A glycine, the first of three in a row, marked this site on the nucleoid-associated protein Sala_0797. With no side chain to cover it, its backbone lay open in a loop, with hydrophobic and acidic residues nearby. The binder was a nanobody, and all structures and binding effects described here were computed, with nothing measured.

Target sequence: MKSIEEMMKAAQEAAAAVQAQMQEAQARLDSVEVEGVSGGGLVKIKATAKGRIKAIHIDDSLIVPADKQMLEDLLAAAFNDAREKADAASNEEMGKMTSGLPLPPGFKLPF

Starting nanobody: EVQLVESGGGLVQAGDSLRLSCTASGRTPYVLIMAWFRQAPGKEREFVSVIYVSKGDTDYADSVRGRFSISADSAKNTVYLQMNSLKPEDTAVYYCAVPSLAFKRRIPRPEDIEHWGQGTQVTVSS

Computed backbone of the complex, before any changes:
Amino acid sequence: MKSIEEMMKAAQEAAAAVQAQMQEAQARLDSVEVEGVSGGGLVKIKATAKGRIKAIHIDDSLIVPADKQMLEDLLAAAFNDAREKADAASNEEMGKMTSGLPLPPGFKLPF
Amino acid sequence: EVQLVESGGGLVQAGDSLRLSCTASGRTPYVLIMAWFRQAPGKEREFVSVIYVSKGDTDYADSVRGRFSISADSAKNTVYLQMNSLKPEDTAVYYCAVPSLAFKRRIPRPEDIEHWGQGTQVTVSS
């Protein structure tokens, strides 16, 4: 006989499984690297699909105090490019994670 | 606002040389990367050459490599295109161009260009 207590235990176990799956998915995202670029390669930003910034490379020719605004604009452009690529990589990895299950249209994972 | 002014175009014979110049002016001319494009009659604009001004790096379309040379005077915000051994196929309107800071490729395409010059005609007779 299934009790309300048994149903509550099953719900707790399901929630724990979803949490574990979410942690695994996020760990995989952090292992996928992308590179944001601006100024034809003068600024490069290495990031992960999770959005964590790993490194910033600025070409030496941009280290000029009188041109601070230009460097700031190039950095913003490179960060935006890195973010766009990270989002694309995240979507691709989520597709791989869910590829064995038929998902209804409009379904979104809870992370 | 950035304005680009080309000069040096004209009519020459095959085998001749010509030097184009492009000067950037305006309130805040950002001359980090400058490029030359050209458009022959009935064709789309095509890349000719690019210079990364402060770094000094250059690149060229295969059709002009070895004949054209790009250089810059960063103090004057001016870029030069030395065109040697000119051919009738080089006949085109030559455009100075500045790509947006957000462009990602090393070789800019027309869609990467934020500012275009008005162009200068180069005509090479056989």
């Amino acid at each position: 006989m299934k009790s309300i207590e048994e149903m509550m235990k099953a719900a707790q176990e399901a929630a724990a499984a979803v949490q574990a799956q979410m942690q695994e998915a996020q760990a995989r995202l952090d292992s996928v690297e992308v590179e944001g670029v601006s100024g034809g390669g003068l600024v490069k930003i290495k990031a992960t699909a999770k959005g964590r910034i790993k490194a910033i490379h600025i070409d030496d020719s941009l280290i000029v105090p009188a041109d601070k605004q230009m460097l700031e604009d190039l950095l913003a452009a490179a960060f935006n490019d890195a973010r766009e690529k990270a989002d694309a990589a995240s979507n691709e990895e989520m597709g791989k994670m869910t590829s064995g299950l038929p998902l209804p249209p409009g379904f979104k994972l809870p992370f | 606002e950035v304005q680009l002014v080309e000069s040096g175009g004209g009519l020459v014979q095959a085998g001749d040389s010509l030097r184009l110049s492009c000067t950037a002016s305006g309130r805040t001319p950002y001359v980090l990367i400058m490029a030359w494009f050209r458009q022959a009659p009935g064709k789309e604009r095509e890349f000719v050459s690019v210079i990364y001004v402060s770094k000094g790096d250059t690149d060229y379309a295969d059709s002009v490599r070895g004949r054209f040379s790009i250089s810059a005077d960063s103090a004057k915000n001016t870029v030069y295109l030395q065109m040697n051994s000119l051919k009738p196929e080089d006949t085109a309107v030559y455009y100075c161009a500045v790509p947006s800071l957000a462009f990602k490729r090393r070789i800019p395409r027309p869609e990467d260009i934020e500012h275009w010059g008005q162009g200068t005609q180069v005509t090479v007779s056989s």

Numbering is sequential along each chain, not an antibody scheme. In the starting model, the nanobody's CDR3 hydrogen-bonded to the backbone of the target's G39 and G40, in the G39–G41 loop. CDR1 lay against target L42, L62 and M70, while binder K55 and K104 paired with target D59 and D81. All mutations were in the binder, and each variant was compared with the baseline, the best design up to that point.

F103W, in CDR3, was predicted to be strongly damaging. F103 had rested on target G39 and G40 and formed backbone hydrogen bonds with both, but the variant could not be placed reliably on the target. The larger indole may have kept the two backbones from approaching closely.

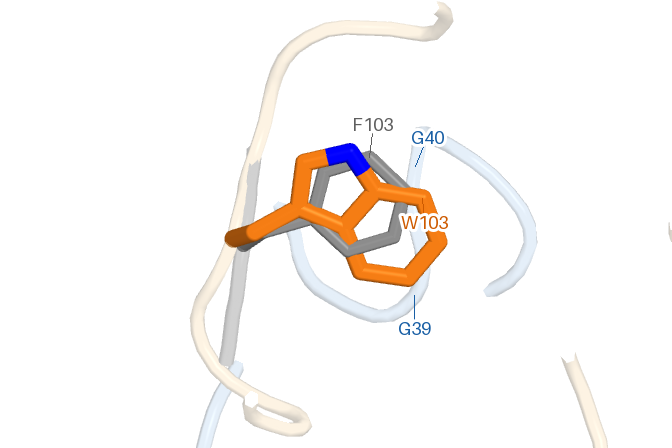
F103W beside target G39 and G40, with the old side chain in gray, the new one in orange and target residues in blue. These views use one predicted model apiece and draw its polar contacts as dashes; the text follows the consensus of the predictions, so the two can differ.

A102M, one position earlier, was computed to be unfavorable. The alanine had only grazed target V37 and A77, whereas methionine packed against D73. Binder L101 gained target M70 and I33 shifted from G39 to L42, but L32 lost both L62 and M70. The longer side chain seemed to reach its new partner at the expense of hydrophobic packing in CDR1.

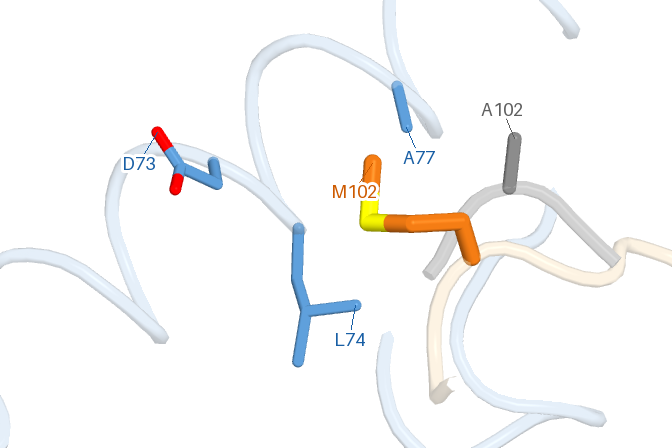
A102M with target D73, L74 and A77.

Together, Y52A in CDR2 and K104W in CDR3 were predicted to be severely damaging. Y52 had covered target G40 and L42 and hydrogen-bonded to the G40 backbone, and K104 had formed the salt bridge to D81. No dependable pose remained. Removing a ring and a charge at once left the share of each unknown.

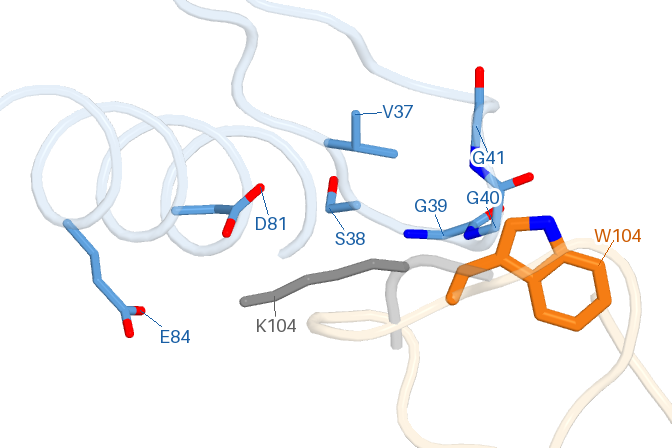
K104W, with the variant laid onto the earlier design's pose, near target V37, S38, G39, G40, G41, D81 and E84.

The pairing of Y30M in CDR1 with A102L was computed to be highly unfavorable. Y30 had leaned on target M70, and A102 had sat at the edge of contact with V37 and A77; the variant's placement was uncertain. A second poor result with a larger residue at 102 suggested limited room there, although the lost tyrosine could also have been responsible.

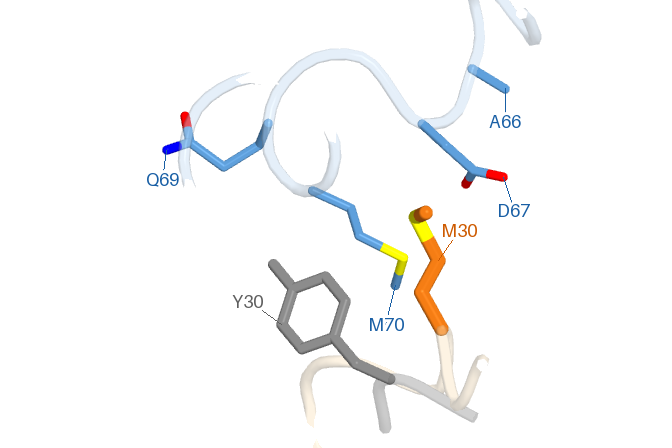
Y30M, with the variant superimposed on the earlier design's pose, near target A66, D67, Q69 and M70.

A variant carrying Y52Q and K104R was predicted to be damaging. Glutamine removed the ring that had lain over target G40 and L42, while arginine kept the charge facing D81 but altered its shape and reach. Keeping that charge was not enough to give a trustworthy pose, and the two effects could not be separated.

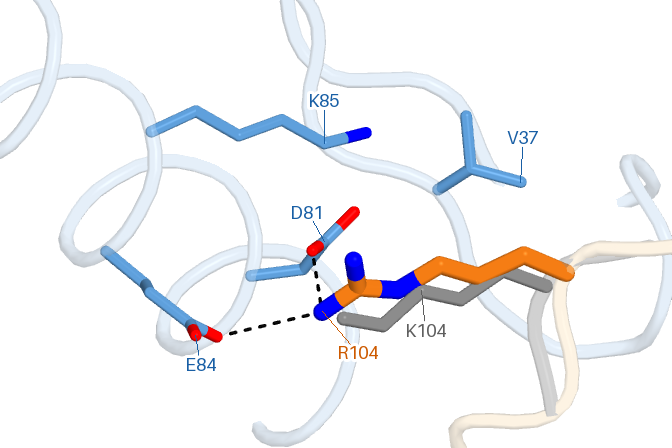
K104R with target V37, D81, E84 and K85.

On its own, L101A in CDR3 was computed to be strongly unfavorable. L101 had hydrogen-bonded through its backbone to target G39 and packed its side chain against L74. Alanine could in principle make the same bond, yet no convincing complex emerged, which suggested that the leucine's hydrophobic bulk helped seat the loop.

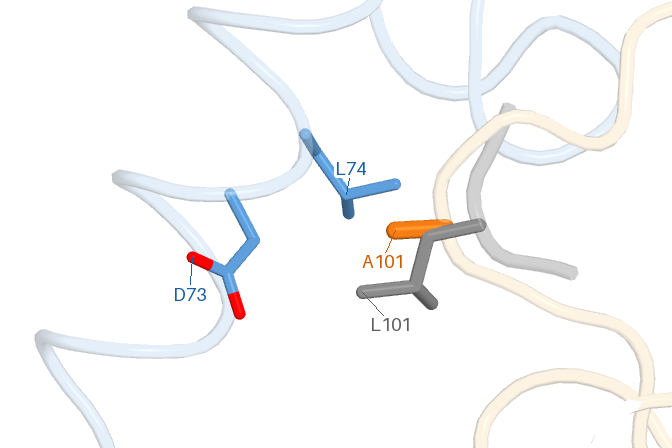
L101A with target D73 and L74.

R105N, further along CDR3, was predicted to be tolerated, with essentially no change. Arginine and asparagine alike only brushed target G40, so the charge apparently contributed little in this pose. The mutation was not carried forward.

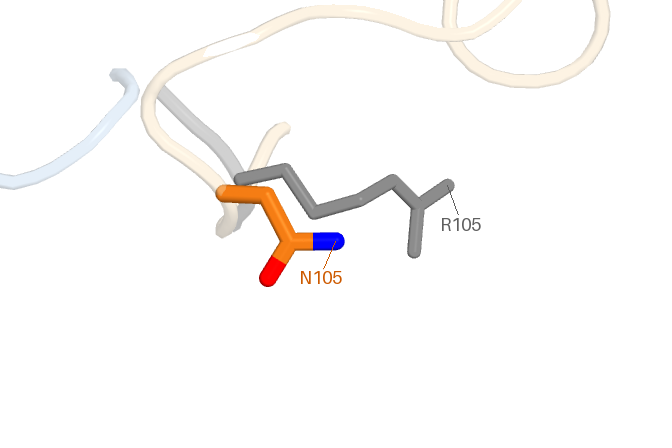
R105N, with no target residue close enough to be drawn.

Combining L32H in CDR1 with Y52Q was predicted to be very damaging. L32 had nestled among target L42, L62 and M70, and Y52 had also covered L42. With both made more polar, the binder found no well-defined position. The likely cost was poorer cover of this hydrophobic patch, though neither mutation was tested alone.

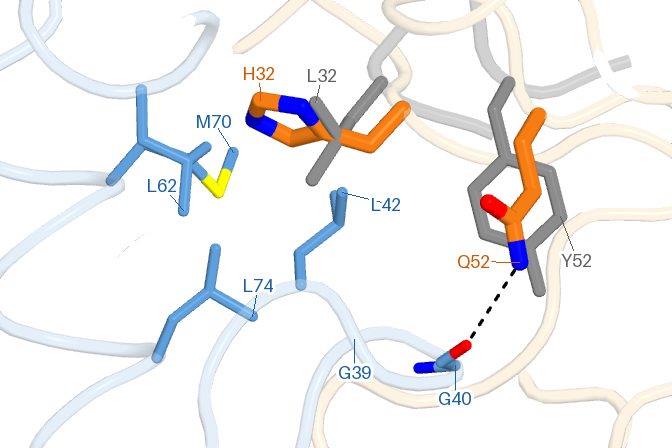
L32H and Y52Q with target G39, G40, L42, L62, M70 and L74.

P29S, in CDR1, was computed to be favorable. Proline had made no consistent contact, and serine only skimmed target D67 and M70. The clearer change was next door, where binder Y30 gained packing and a hydrogen bond with target D73. Releasing the proline's backbone constraint may have let the tyrosine settle against that helix. This variant became the baseline.

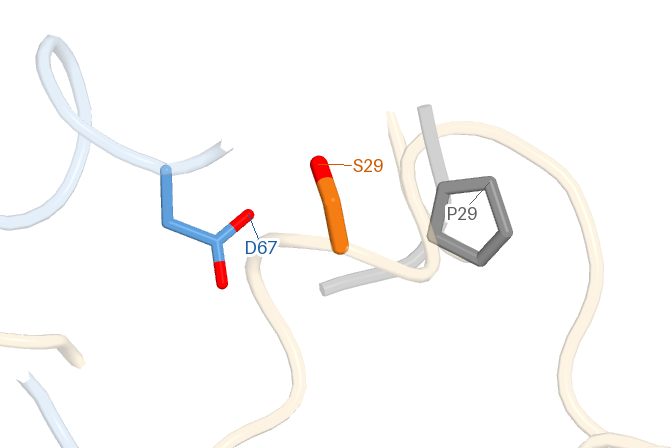
P29S near target D67, with the old binder laid onto the new pose.

On that background, K55Y in CDR2 was predicted to be severely damaging. The lysine had lain against target D59 and formed a salt bridge with it, and the tyrosine variant had no reliable pose. A bulky neutral ring was probably a poor substitute for a flexible cation beside this carboxylate.

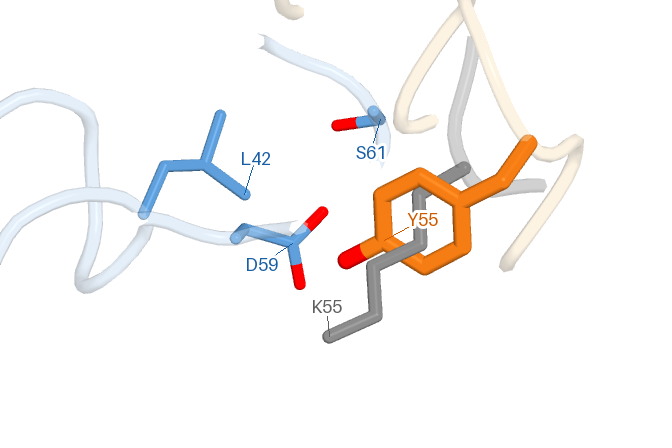
K55Y with target L42, D59 and S61.

L101F was computed to be unfavorable. Phenylalanine kept the backbone bond to target G39 and the contact with L74, and added packing on D73, but binder Y30 lost its own packing on D73. The ring may have competed with the tyrosine for space. Taken with L101A, this pointed to a preference for a medium-sized side chain.

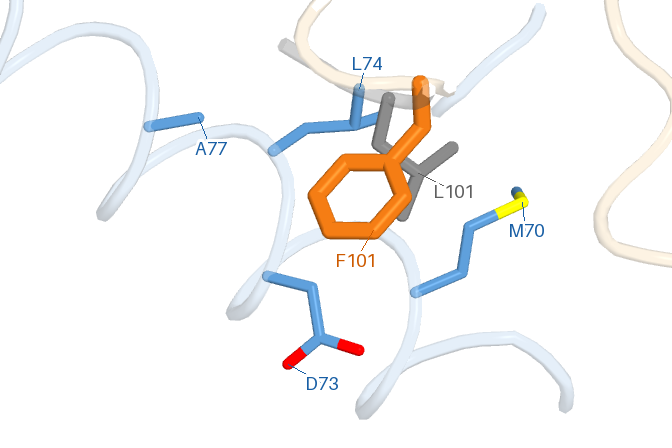
L101F with target M70, D73, L74 and A77.

For R106G in CDR3, the prediction was a tolerated change, about level with the baseline. A marginal contact with target G40 disappeared, while binder K104 gained a backbone hydrogen bond to G41 and R105 a salt bridge to E35. These contacts did not explain the lack of benefit, though extra loop flexibility could have offset them. The baseline kept R106.

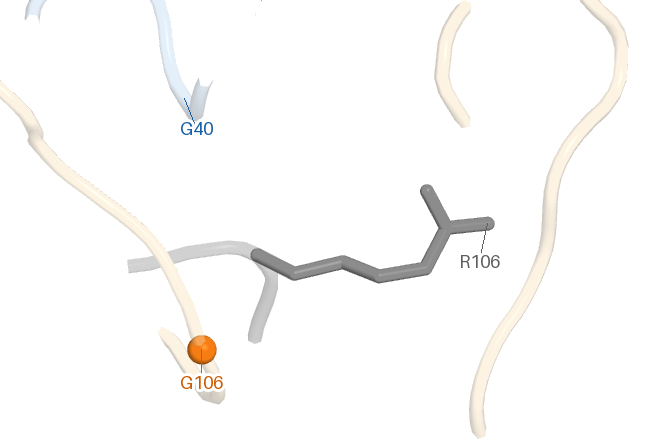
R106G near target G40.

Y52R was computed to be highly unfavorable. Tyrosine had supplied a flat surface over target G40 and L42, plus a hydrogen bond to the G40 backbone; with arginine, the complex could not be modelled with confidence. A flexible, charged side chain appeared ill suited to this uncharged spot, despite the acidic residues elsewhere on the site.

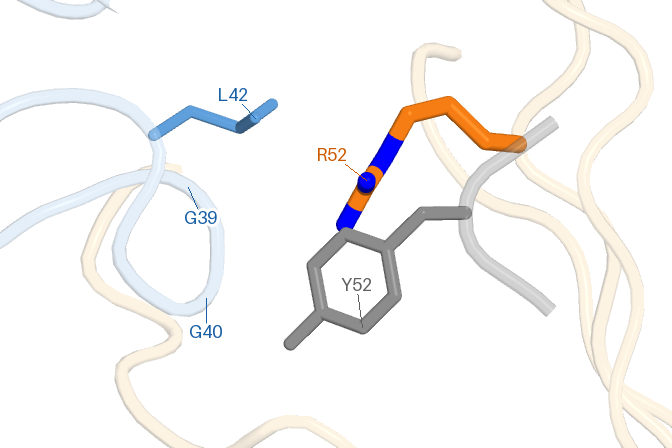
Y52R with target G39, G40 and L42.

I33H in CDR1 and K55N, introduced together, were predicted to be damaging. Where isoleucine had only skirted the glycine loop in the baseline, histidine packed on target G39 and hydrogen-bonded to its backbone. Binder S54 gained a hydrogen bond to S61, and L32 traded L62 for G39. Asparagine, however, lost the D59 salt bridge and made only faint contact with L42, D59 and S61. The losses apparently outweighed the new bonds, though the blame could not be assigned to one mutation.

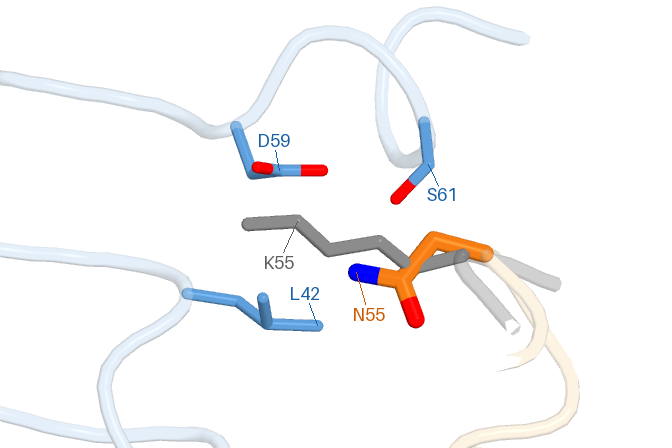
K55N with target L42, D59 and S61.

K55G alone was computed to be unfavorable. Both the packing and the salt bridge with target D59 vanished, leaving a glancing contact with S61. Every replacement at 55 had removed the positive charge and accompanied a worse prediction, supporting a role for the ion pair. The greater harm from tyrosine suggested an added cost of bulk.

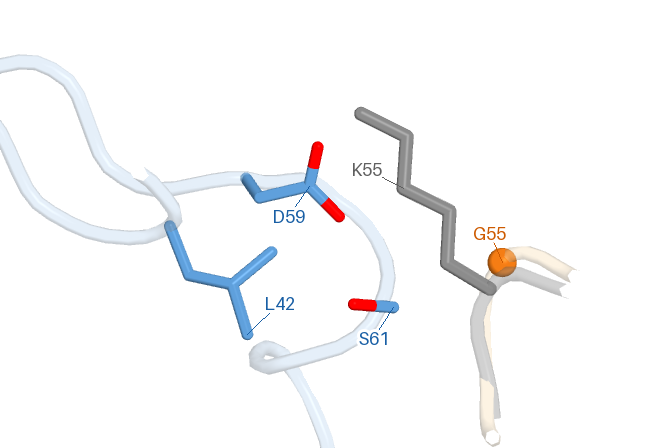
K55G with target L42, D59 and S61.

F103V was predicted to be advantageous. Valine preserved the backbone hydrogen bonds to target G39 and G40, and its packing fell on G39, where the baseline's phenylalanine had rested on G40. Given the tryptophan result, the position seemed to act mainly through its backbone, and a compact, β-branched residue may have suited that close, extended pairing. F103V joined P29S in the baseline.

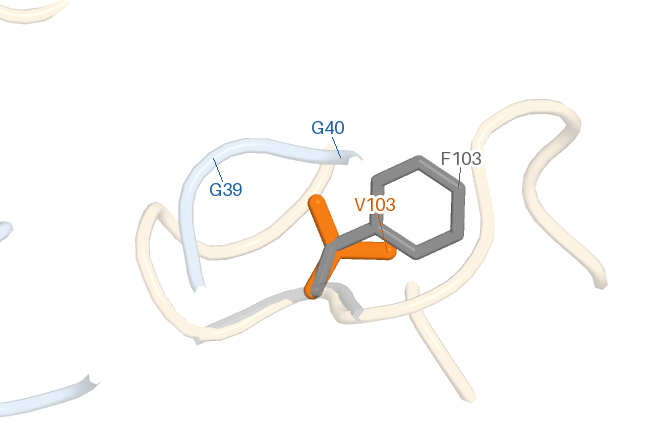
F103V with target G39 and G40.

The CDR2 pair Y52F and S54K was computed to be favorable. Phenylalanine kept the packing on target G40 and L42, and the tyrosine's hydrogen bond was already absent from this baseline. S54 had hardly reached S61, whereas K54 lay along D67 and M70 and formed a salt bridge with D67. Binder K55 also gained S61, and L32 picked up G39 as I33 lost it. The new ion pair was a plausible source of the improvement, but no variant isolated it. Both mutations were carried forward.

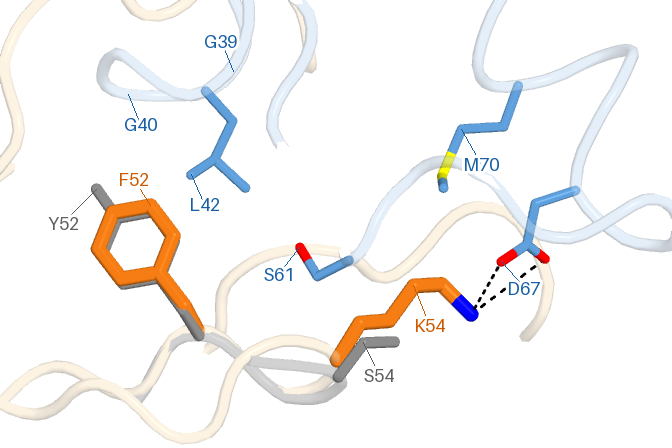
Y52F and S54K with target G39, G40, L42, S61, D67 and M70.

Y30P together with L101A was predicted to be strongly damaging. Y30 had by now spanned target Q69, M70 and D73, with a hydrogen bond to D73, and proline retained only M70. Alanine kept the backbone bond to G39 but lost the leucine's packing on M70 and L74. Although binder I33 regained G39, the combination appeared to leave too much of the helix uncovered.

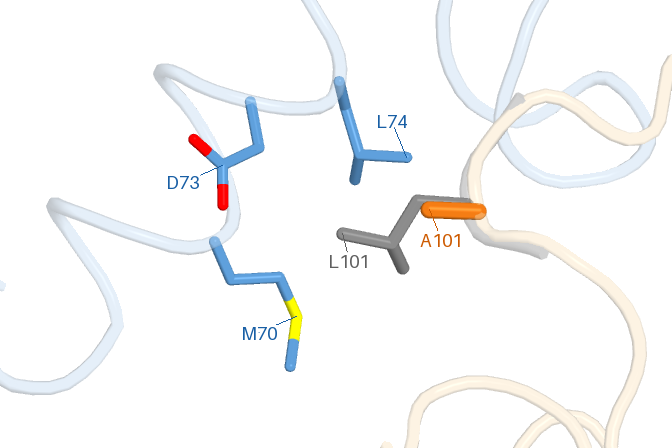
L101A with target M70, D73 and L74.

Paired instead with L101R, Y30P gave a variant that was computed to be unfavorable. Proline again gave up the tyrosine's hold, only grazing target D67 and M70. Arginine preserved the G39 backbone bond, packed on M70 and L74, and added a salt bridge to D73, while binder I33 replaced L32 on G39. The loss was milder than with alanine, presumably because the long side chain still covered the helix and paired with its aspartate. Arginine was not tested with Y30 in place.

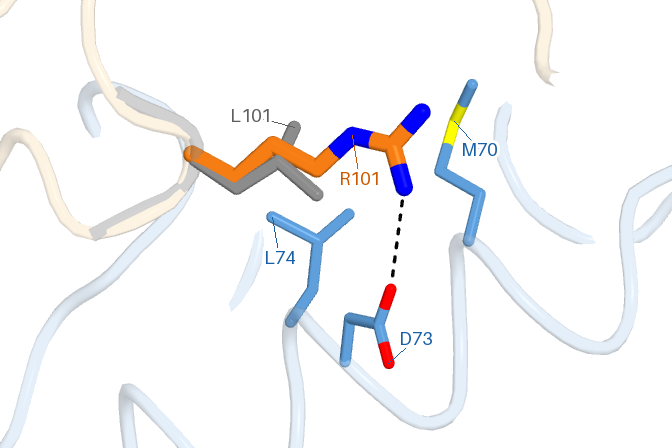
L101R with target M70, D73 and L74.

The best design overall carried P29S, Y52F, S54K and F103V. It was predicted to be strongly advantageous relative to the starting nanobody, and its interface was modelled with confidence.

Final nanobody: EVQLVESGGGLVQAGDSLRLSCTASGRTSYVLIMAWFRQAPGKEREFVSVIFVKKGDTDYADSVRGRFSISADSAKNTVYLQMNSLKPEDTAVYYCAVPSLAVKRRIPRPEDIEHWGQGTQVTVSS

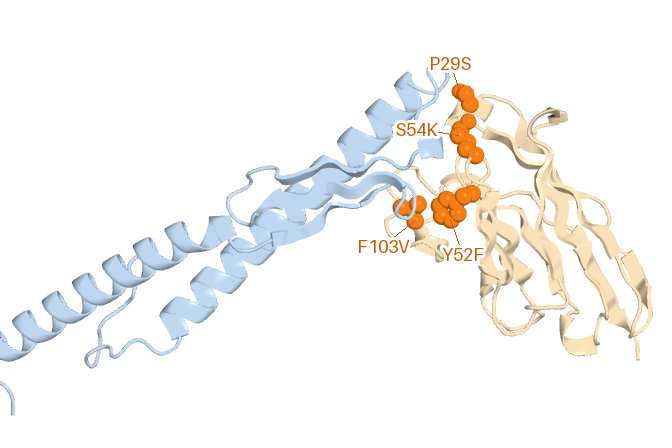
The whole final complex, with the target in pale blue, the binder in pale orange and the side chains that differ from the start as orange spheres.

The predictions favored a binder that met the target's G39 and G40 backbone to backbone, through CDR3 positions 101 and 103. Compact valine did best at 103, and leucine at 101, where it also covered target M70 and L74. Around this core, the preferred design placed a leucine at 32 against the L42, L62, M70 and L74 patch, an aromatic ring at 52 over G40 and L42, and a tyrosine at 30 hydrogen-bonded to D73, with serine rather than proline before it. Lysines at binder 54, 55 and 104 met target D67, D59 and D81. The evidence was most direct for K55, since positions 30, 32, 54 and 104 were only ever changed in pairs.

The predictions argued against tryptophan at 103, enlarging A102, alanine or phenylalanine at 101, losing the ring at 52 and removing the charge at 55. Positions 105 and 106 accepted the substitutions tried. Added contacts often brought no predicted benefit when they came at the cost of existing packing or a salt bridge.